Reading a nanobody interface on a Pseudomonas DUF1652 protein

A glycine, the one amino acid without a side chain, lies in a strand at this binding site and leaves the backbone there easy to approach. The target is a DUF1652 domain-containing protein from an unclassified Pseudomonas, and the binder is a nanobody. Every structure and change in binding described here is a computed estimate, and nothing has been measured.

Target sequence: MFLSALELRNIIESSFLPKRCQCTLSPELSMTVKVYADSQTDNLDLFVTGIDASGLNGCREINELVAQLRTRQHQPHPMDFQPQPRMSKAL

Starting nanobody: QVQLVESGGGLVQAGGSLRLSCAASGSLFRFFTMGWYRQAPGKQRELVAAIGSLGRTTYADSVKGRFTLSRDNAKNTVYLQMNSLKPEDTAVYYCNVLHSGDYWGQGTQVTVSS

The predicted pose of the binder on its target:
């Protein structure tokens, strides 16, 4: 990995200041980013899971990730990247 | 709104092949680890194959050598090529971001007759 887990988390979390951001990394290098809407509640502006941190092997990749996360954070109608479960339908 | 759509399932004889597709929306696709899961009746959903953002693949032991997972980031799509299919591969197949929690799409049914 280009950066240590601590360095990567610090860069991601700092990218959203002054908003509170929590970046966590699993042992499998799966990254989760939470950005909170304000300091008074735990409401989220952004909740993205499943980012492959092992692919963040340069400043360009990290900068592109942050740009895309910011774009998703500022969408007028926040979209979840969590499809609803549906069973029994054929294609 | 559905952001992941599985397709390509069907009925096939044992020894046959199918290619599953998973079309995703959104600009974060290239950064995700993507996985294919399957769930047979009465069984728990299991991970079949996963592909990282740089194209590294992992496979369940039961499908190694028979299944091949690939991705096309320009099309926001992952593909699961399933060869040498067996009746025990019969299941609904689901695409998802690895470790994404409890939300799943409709899936695509694969039925392998003996």
């Amino acid at each position: 990995m280009f950066l240590s887990a601590l360095e990567l988390r610090n860069i991601i979390e700092s990218s959203f200041l002054p908003k509170r951001c929590q970046c966590t990394l699993s042992p499998e290098l799966s990254m989760t980013v939470k950005v909170y809407a304000d300091s008074q509640t735990d409401n989220l502006d952004l909740f993205v899971t499943g980012i492959d941190a092992s692919g963040l092997n340069g400043c360009r990749e990290i900068n592109e990730l942050v740009a895309q996360l910011r774009t998703r954070q500022h969408q007028p109608h926040p979209m979840d990247f969590q499809p609803q479960p549906r069973m029994s339908k054929a294609l | 709104q559905v952001q992941l759509v599985e397709s390509g399932g069907g009925l096939v004889q044992a020894g046959g092949s199918l290619r599953l597709s998973c079309a995703a929306s959104g600009s974060l696709f290239r950064f995700f680890t993507m996985g294919w899961y399957r769930q047979a009746p009465g069984k728990q959903r299991e991970l079949v194959a996963a592909i990282g953002s740089l194209g590294r693949t992992t496979y369940a032991d039961s499908v190694k050598g028979r299944f091949t997972l690939s991705r096309d980031n320009a099309k926001n799509t992952v593909y699961l090529q399933m060869n040498s299919l067996k009746p025990e591969d019969t299941a609904v197949y689901y695409c998802n971001v690895l470790h994404s929690g409890d939300y799943w799409g409709q899936g695509t049914q694969v039925t392998v007759s003996s």

Numbering runs sequentially along each chain, without antibody conventions. The glycine is target Gly50, in a stretch of strand running from Phe47 to Asp52. Beside it, a target helix presents Glu64, Leu65, Gln68, Leu69 and Arg72, and a loop supplies Phe81. The nanobody approaches with its three binding loops, CDR1, CDR2 and CDR3. Each trial changes the best design so far, called the baseline, and substitutions always refer to the binder.

The first trial, F31Y in CDR1, probably makes binding worse. Binder Phe31 rests against target Leu56, Glu64 and Leu65 while its backbone hydrogen-bonds to that of Asp52. With tyrosine, the model finds no reliable placement for the nanobody. The added hydroxyl may lack room or a polar partner in this partly greasy spot. Phe31 stays.

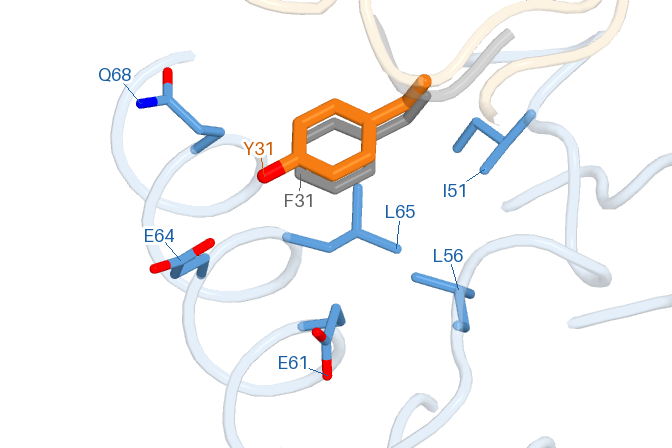
F31Y beside target Leu56, Glu64 and Leu65, with the old side chain gray, the new one orange and target residues blue. The close-ups each come from a single predicted structure, whose polar contacts are dashed; the text goes by what most predictions agree on, which may be fewer bonds.

The L98K variant, altered in CDR3, is predicted to be the stronger binder and becomes the baseline. Leucine only grazes target Gly50, and lysine grazes Gly50 and Ser30. The nanobody repositions, losing the contact of its Phe32 with target Phe81 and the hydrogen bond from its Arg56 to target Ser54. These contacts do not explain the gain.

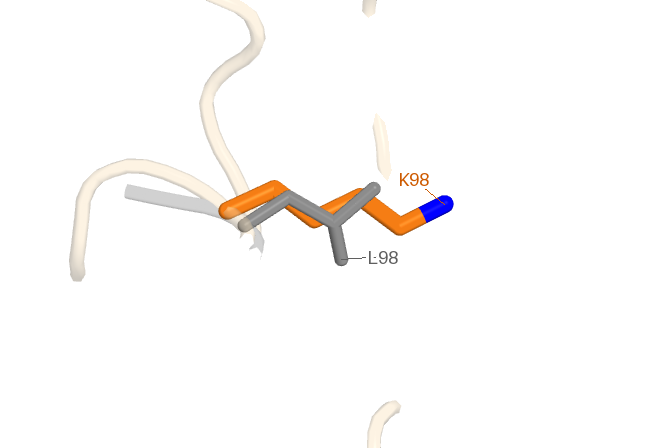
L98K, with no target residue close enough to be drawn.

According to the structural model, V97L sharply decreases binding. Val97 in CDR3 sits against target Gly50, whereas leucine reaches Phe81 instead. As the binder moves, its Gln106 meets target Arg86 and its His99 leaves target Ser30. The longer side chain plausibly prevents a close approach to the strand, so valine is retained.

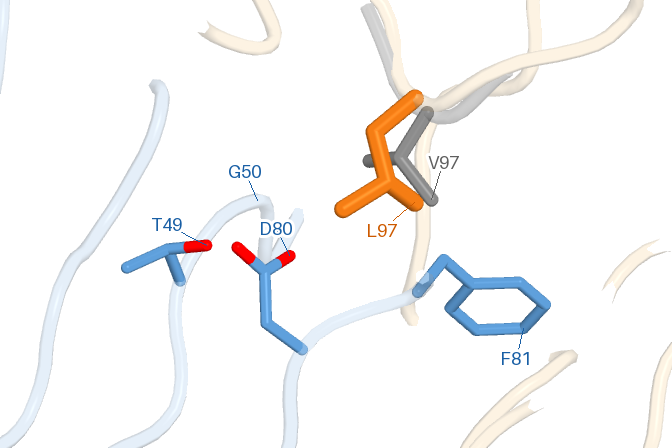
V97L near target Thr49, Gly50 and Phe81, with the old binder laid onto the new pose.

Following F31I and L54M, the nanobody is expected to bind far more weakly. Phe31 had filled the space by target Leu56 and Leu65, and Leu54 in CDR2 had covered target Gly55. The variant has no dependable docking arrangement. Isoleucine may fit poorly where a flat ring lay, but the methionine could also be responsible. Neither is kept.

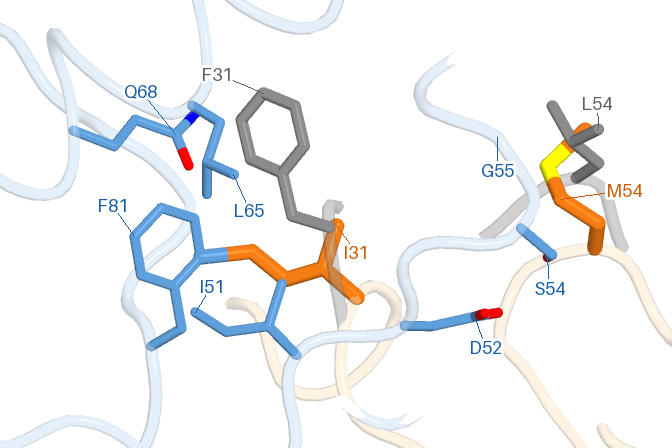
F31I and L54M near target Asp52, Gly55 and Leu65.

The variant with G26V and F32Y, both in CDR1, is predicted to lose much of its affinity and is dropped. Binder Gly26 only brushes target Arg72, while Phe32 lies across target Val48, Gly50 and Ile51. No credible complex emerges. Valine could restrict a loop shape that glycine allows, or the tyrosine hydroxyl could be awkward against a nonpolar surface.

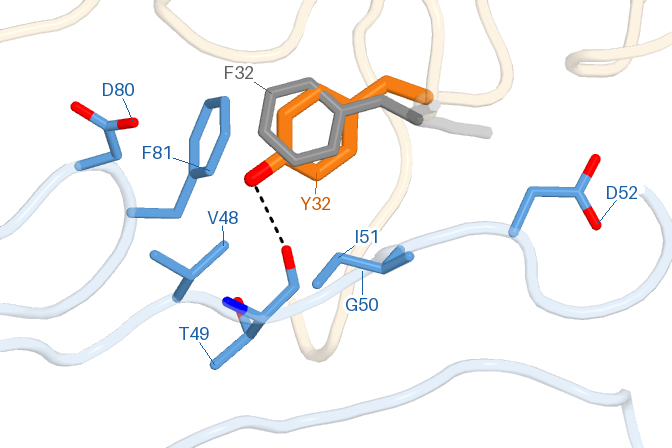
F32Y near target Val48, Gly50 and Ile51.

Together, S100Y and G101S in CDR3 strengthen predicted binding, and both enter the baseline. Ser100 hardly reached target Thr49, but Tyr100 settles against it. Position 101 has no consistent contact before or after. The binder also adjusts, bringing its Asp102 against target Pro83. A broad ring covering more of the strand is an attractive explanation, although Ser101 might help by shaping the loop.

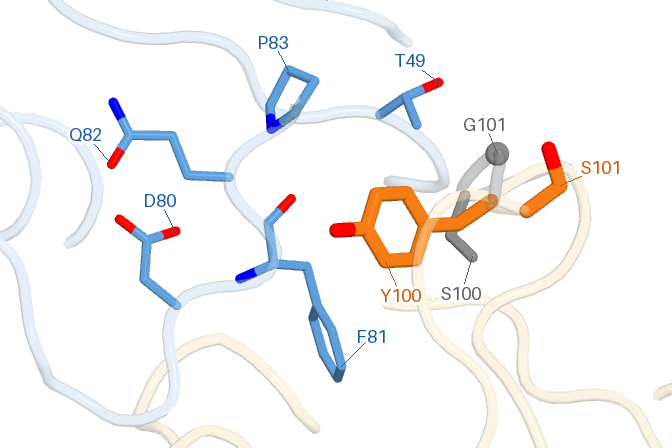
S100Y and G101S near target Thr49, Phe81 and Pro83.

The F32D and T33L variant probably binds far worse and is discarded. In this baseline, binder Phe32 touches target Val48, Gly50, Ile51 and once again Phe81, while Thr33 pairs its backbone with Gly50. The model cannot place the variant with any certainty. Burying aspartate among nonpolar groups would be costly, and leucine might disturb the backbone pairing next door.

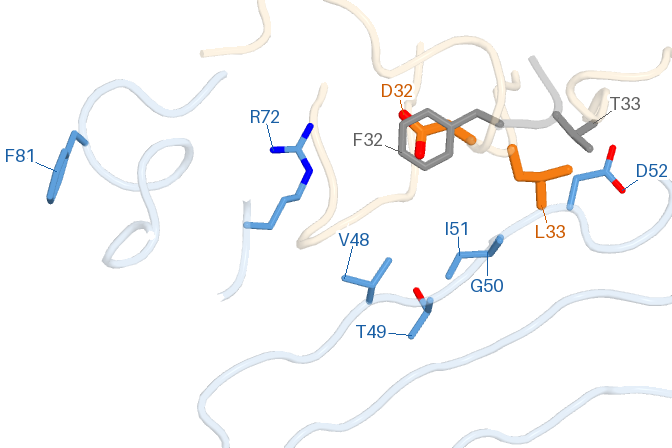
F32D and T33L near target Val48, Gly50, Ile51 and Phe81.

Built from the same baseline, the variant with H99L, Y100S and D102L is the weaker binder in the prediction. Binder position 99 goes from skimming target Ser30 and Thr49 to skimming only Ser30. Ser100 gives up the ring's close contact with Thr49, and Leu102 trades Pro83 for a faint touch on Asp80. This fits a useful role for Tyr100 without isolating it. All three are set aside.

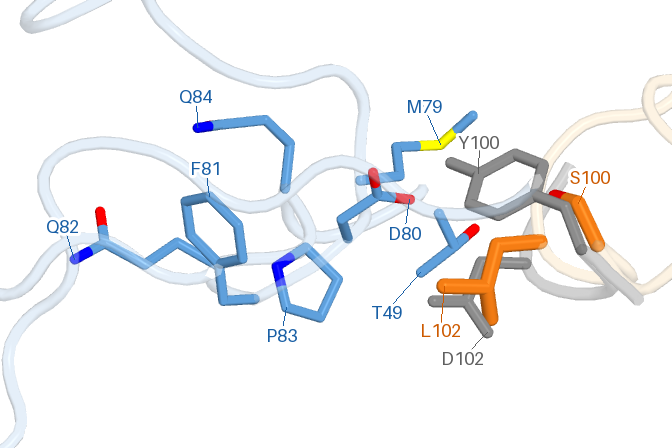
Y100S and D102L near target Thr49, Asp80 and Pro83.

In the model, L28R with R30T greatly decreases binding. Leu28 in CDR1 nestles between target Val48 on the strand and Gln68, Leu69 and Arg72 on the helix. Binder Arg30, which began in a salt bridge with target Glu64, now scarcely reaches it. The variant yields no trustworthy complex. A positive charge in leucine's niche, next to Arg72, seems the likelier problem, though the two effects are not separated. The baseline stands.

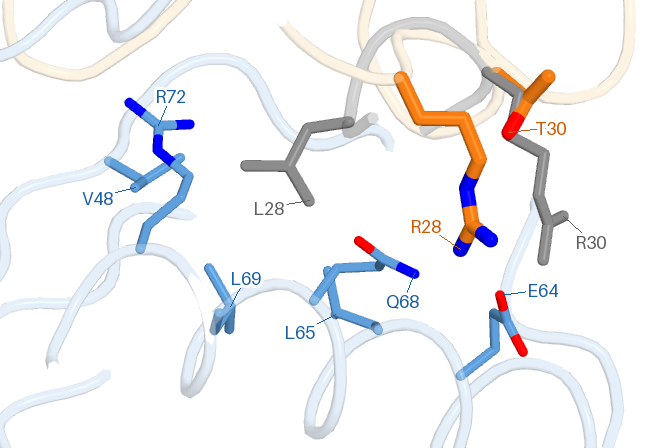
L28R and R30T near target Val48, Glu64 and Arg72, with the variant laid onto the earlier design's pose.

After L28Y, F32Q and L54S, computed binding is much weaker. Tyr28 keeps target Val48 and Arg72 and adds a hydrogen bond to Asp80, but leaves Gln68 and Leu69. Gln32 hydrogen-bonds to the backbone of target Thr49 and retains Gly50, losing Val48, Ile51 and Phe81. Ser54 abandons target Gly55 and just brushes Asp52, and the displaced binder loses Pro83. New hydrogen bonds apparently do not repay so much lost nonpolar contact, and the variant is rejected.

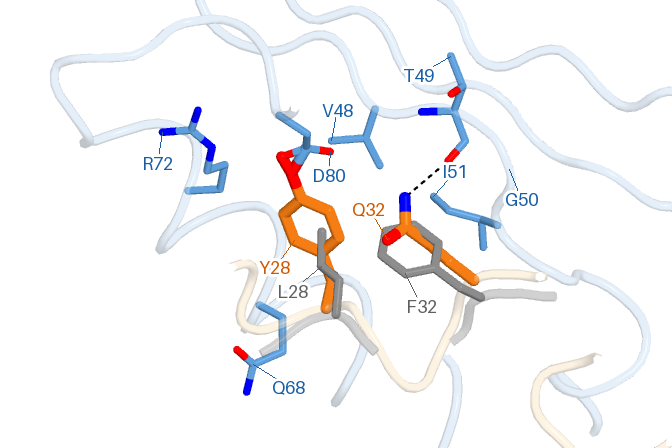
L28Y and F32Q near target Val48, Thr49, Arg72 and Asp80.

The combination of G26I, S53K and Y100F is expected to lose a great deal of affinity. Binder Gly26 lies at the fringe by target Met79, Tyr100 covers Thr49, and Ser53 in CDR2 holds target Asp52 with hydrogen bonds, one involving backbone. The variant has no convincing position. Lysine complements aspartate in charge but may be too long for this close fit, and the other substitutions could contribute. None is adopted.

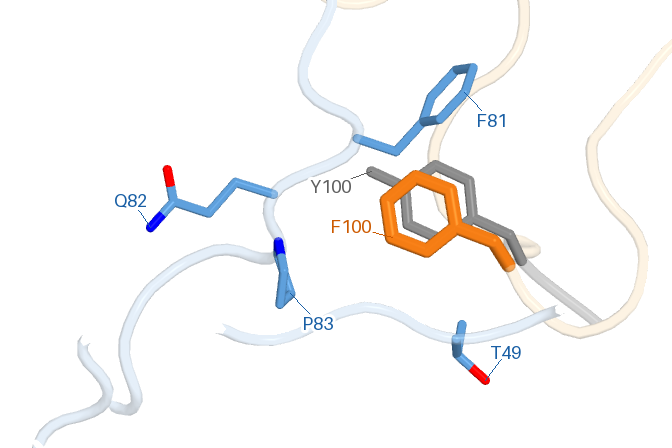
Y100F near target Thr49 and Phe81, with the variant laid onto the earlier design's pose.

F31L, S53A and L54R together weaken modelled binding severely. They replace the binder's ring beside target Leu65, its hydroxyl beside Asp52 and its leucine over Gly55. No stable arrangement is found, so the loss cannot be traced to any one of these neighboring contacts. The baseline is unchanged.

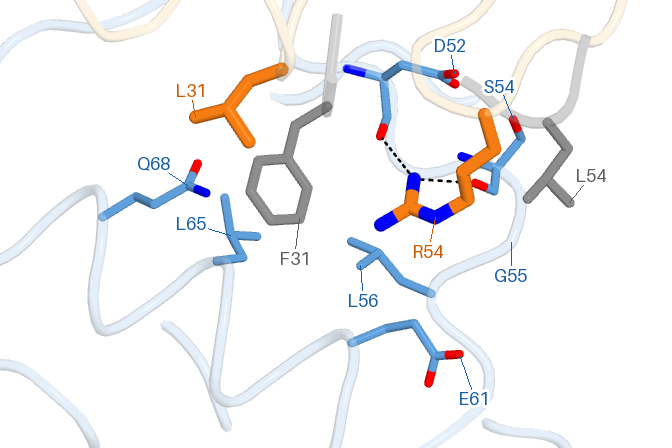
F31L and L54R near target Asp52, Gly55 and Leu65.

The L28E variant probably binds far worse. Glutamate might seem a good partner for target Arg72, but Leu28 also touches Val48, Leu69 and Gln68, and without it the model cannot settle on a complex. This single substitution suggests that the niche needs a hydrocarbon side chain more than a complementary charge. Leu28 remains.

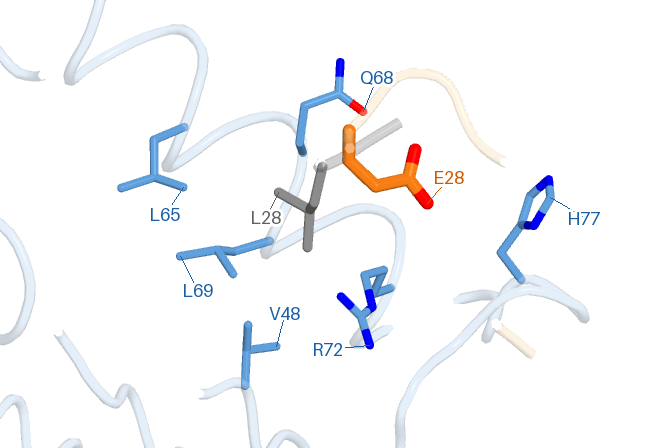
L28E near target Val48, Leu69 and Arg72, with the variant laid onto the earlier design's pose.

Compared with the baseline, R56T in CDR2 gives a weaker predicted binder. Arg56 has by now regained its hydrogen bond to target Ser54, while threonine makes no lasting contact. The nanobody moves, and its Asp102 parts from target Pro83. Arginine's reach probably helps steady this edge of the interface, and it is kept.

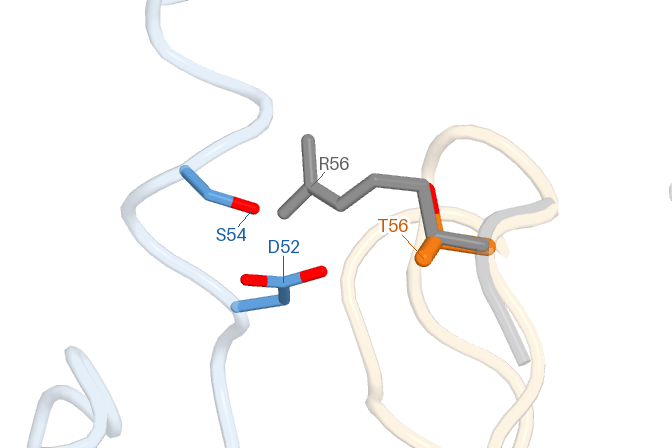
R56T near target Asp52 and Ser54.

The structural model indicates that G26Q, L28K and F32I greatly decrease binding. These CDR1 substitutions alter a marginal contact with target Met79, the leucine between strand and helix, and the ring over Gly50 and Ile51. The resulting placement is too uncertain to read. Lysine in the greasy niche is a reasonable suspect, given the glutamate result, but is not tested alone. The variant is dropped.

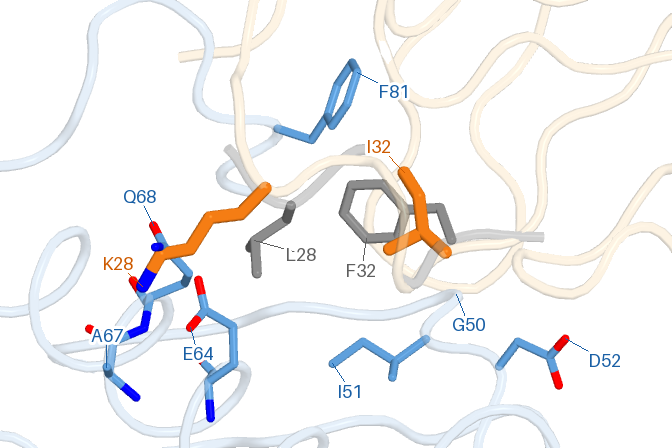
L28K and F32I near target Gly50, Ile51 and Gln68, with the variant laid onto the earlier design's pose.

With F31K and R56T, the nanobody is predicted to bind far more weakly, and neither is retained. The ring against target Leu56 and Leu65 and the arginine reaching Ser54 are both gone, and no clear binding mode survives. R56T alone costs less, so Lys31 appears to add to the damage, even with target Glu64 nearby.

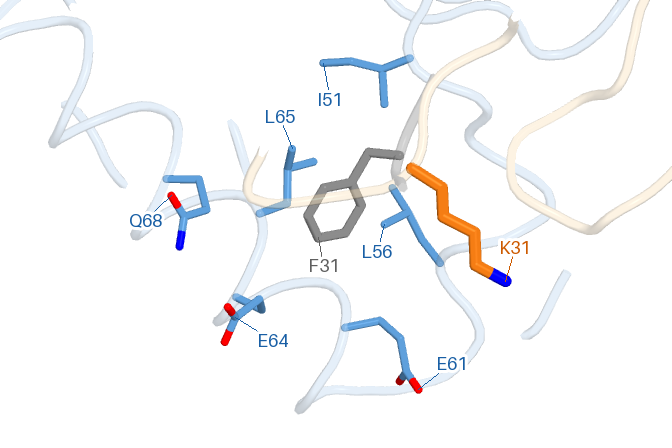
F31K near target Leu56, Glu64 and Leu65, with the variant laid onto the earlier design's pose.

The L28T variant is expected to suffer a large loss of affinity, and it too lacks a well-defined complex. Threonine is uncharged, so charge cannot be the whole story at this position. Being shorter and more polar, it probably cannot span target Val48 and Leu69 as leucine does. Leucine stays.

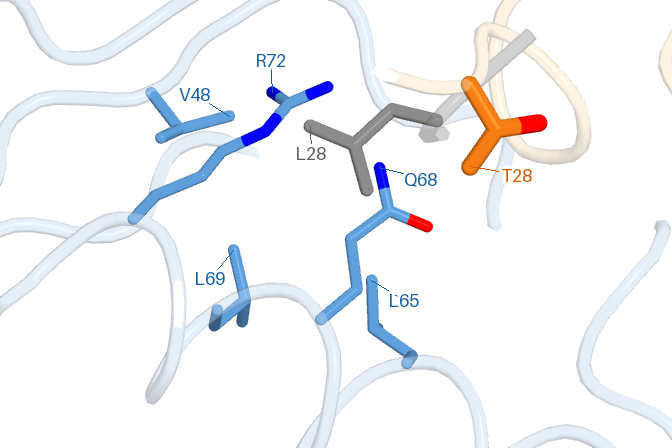
L28T near target Val48, Gln68, Leu69 and Arg72.

S27R, F32I and H99N jointly strengthen computed binding and are carried forward. Arg27 in CDR1 leans on target Gln68 without serine's hydrogen bond. Ile32 keeps Gly50 and Ile51 but releases Val48 and Phe81, and Asn99 loses histidine's faint contacts. Elsewhere, binder Val97 moves from target Gly50 to Thr49, Tyr100 gains Phe47, and Asp102 leaves Pro83. CDR3 may sit better along the strand, though no single substitution can be credited. Ile32 is evidently acceptable here, so its earlier poor showing may reflect its companions.

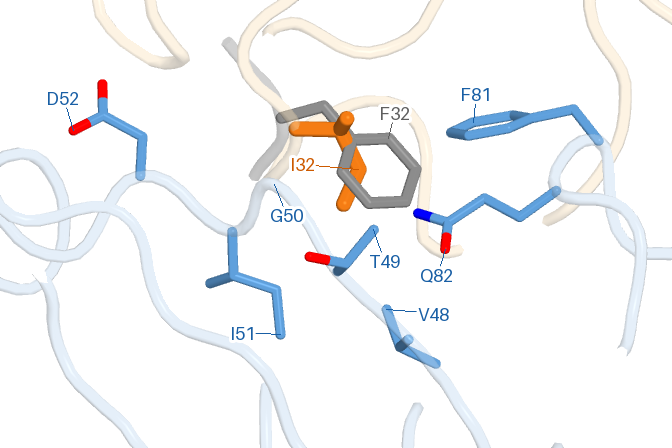
F32I near target Val48, Gly50, Ile51 and Phe81.

This design is the best overall, predicted to bind far better than the start and with a confidently modelled interface. It carries S27R, F32I, L98K, H99N, S100Y and G101S.

Final nanobody: QVQLVESGGGLVQAGGSLRLSCAASGRLFRFITMGWYRQAPGKQRELVAAIGSLGRTTYADSVKGRFTLSRDNAKNTVYLQMNSLKPEDTAVYYCNVKNYSDYWGQGTQVTVSS

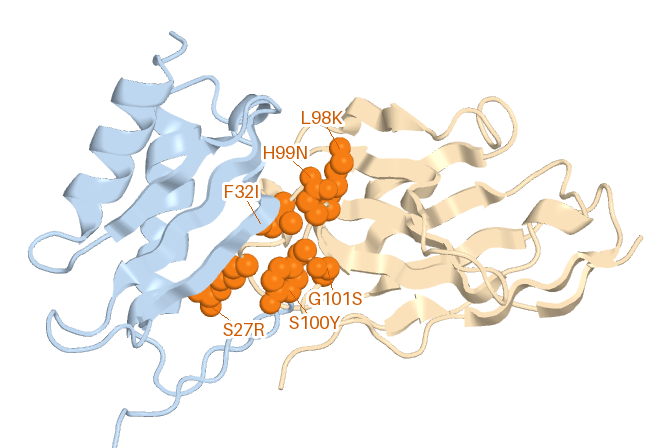
The whole final complex, target pale blue and binder pale orange, with side chains that differ from the start as orange spheres.

The predictions favor a binder that pairs its backbone with the target strand, Thr33 to Gly50 and Phe31 to Asp52, and sets well-fitted nonpolar side chains alongside. The clearest preferences are leucine at binder position 28, between target Val48 and the helix, and phenylalanine at 31, against Leu56 and Leu65. Position 32 accepts phenylalanine or, in the final combination, isoleucine over Gly50 and Ile51.

In CDR3, the predictions favor compact Val97 near target Thr49 and Phe81, Lys98 for reasons that remain unclear, and Tyr100, introduced with Ser101, over Phe47 and Thr49. In CDR2 they support keeping Arg56 and, less certainly, Ser53 against target Asp52 and Leu54 over Gly55. They disfavor charged or small polar residues at 28, tyrosine or lysine at 31, and leucine's extra length at 97. On this surface, nonpolar fit appears to count for more than a nearby opposite charge or an extra hydrogen bond.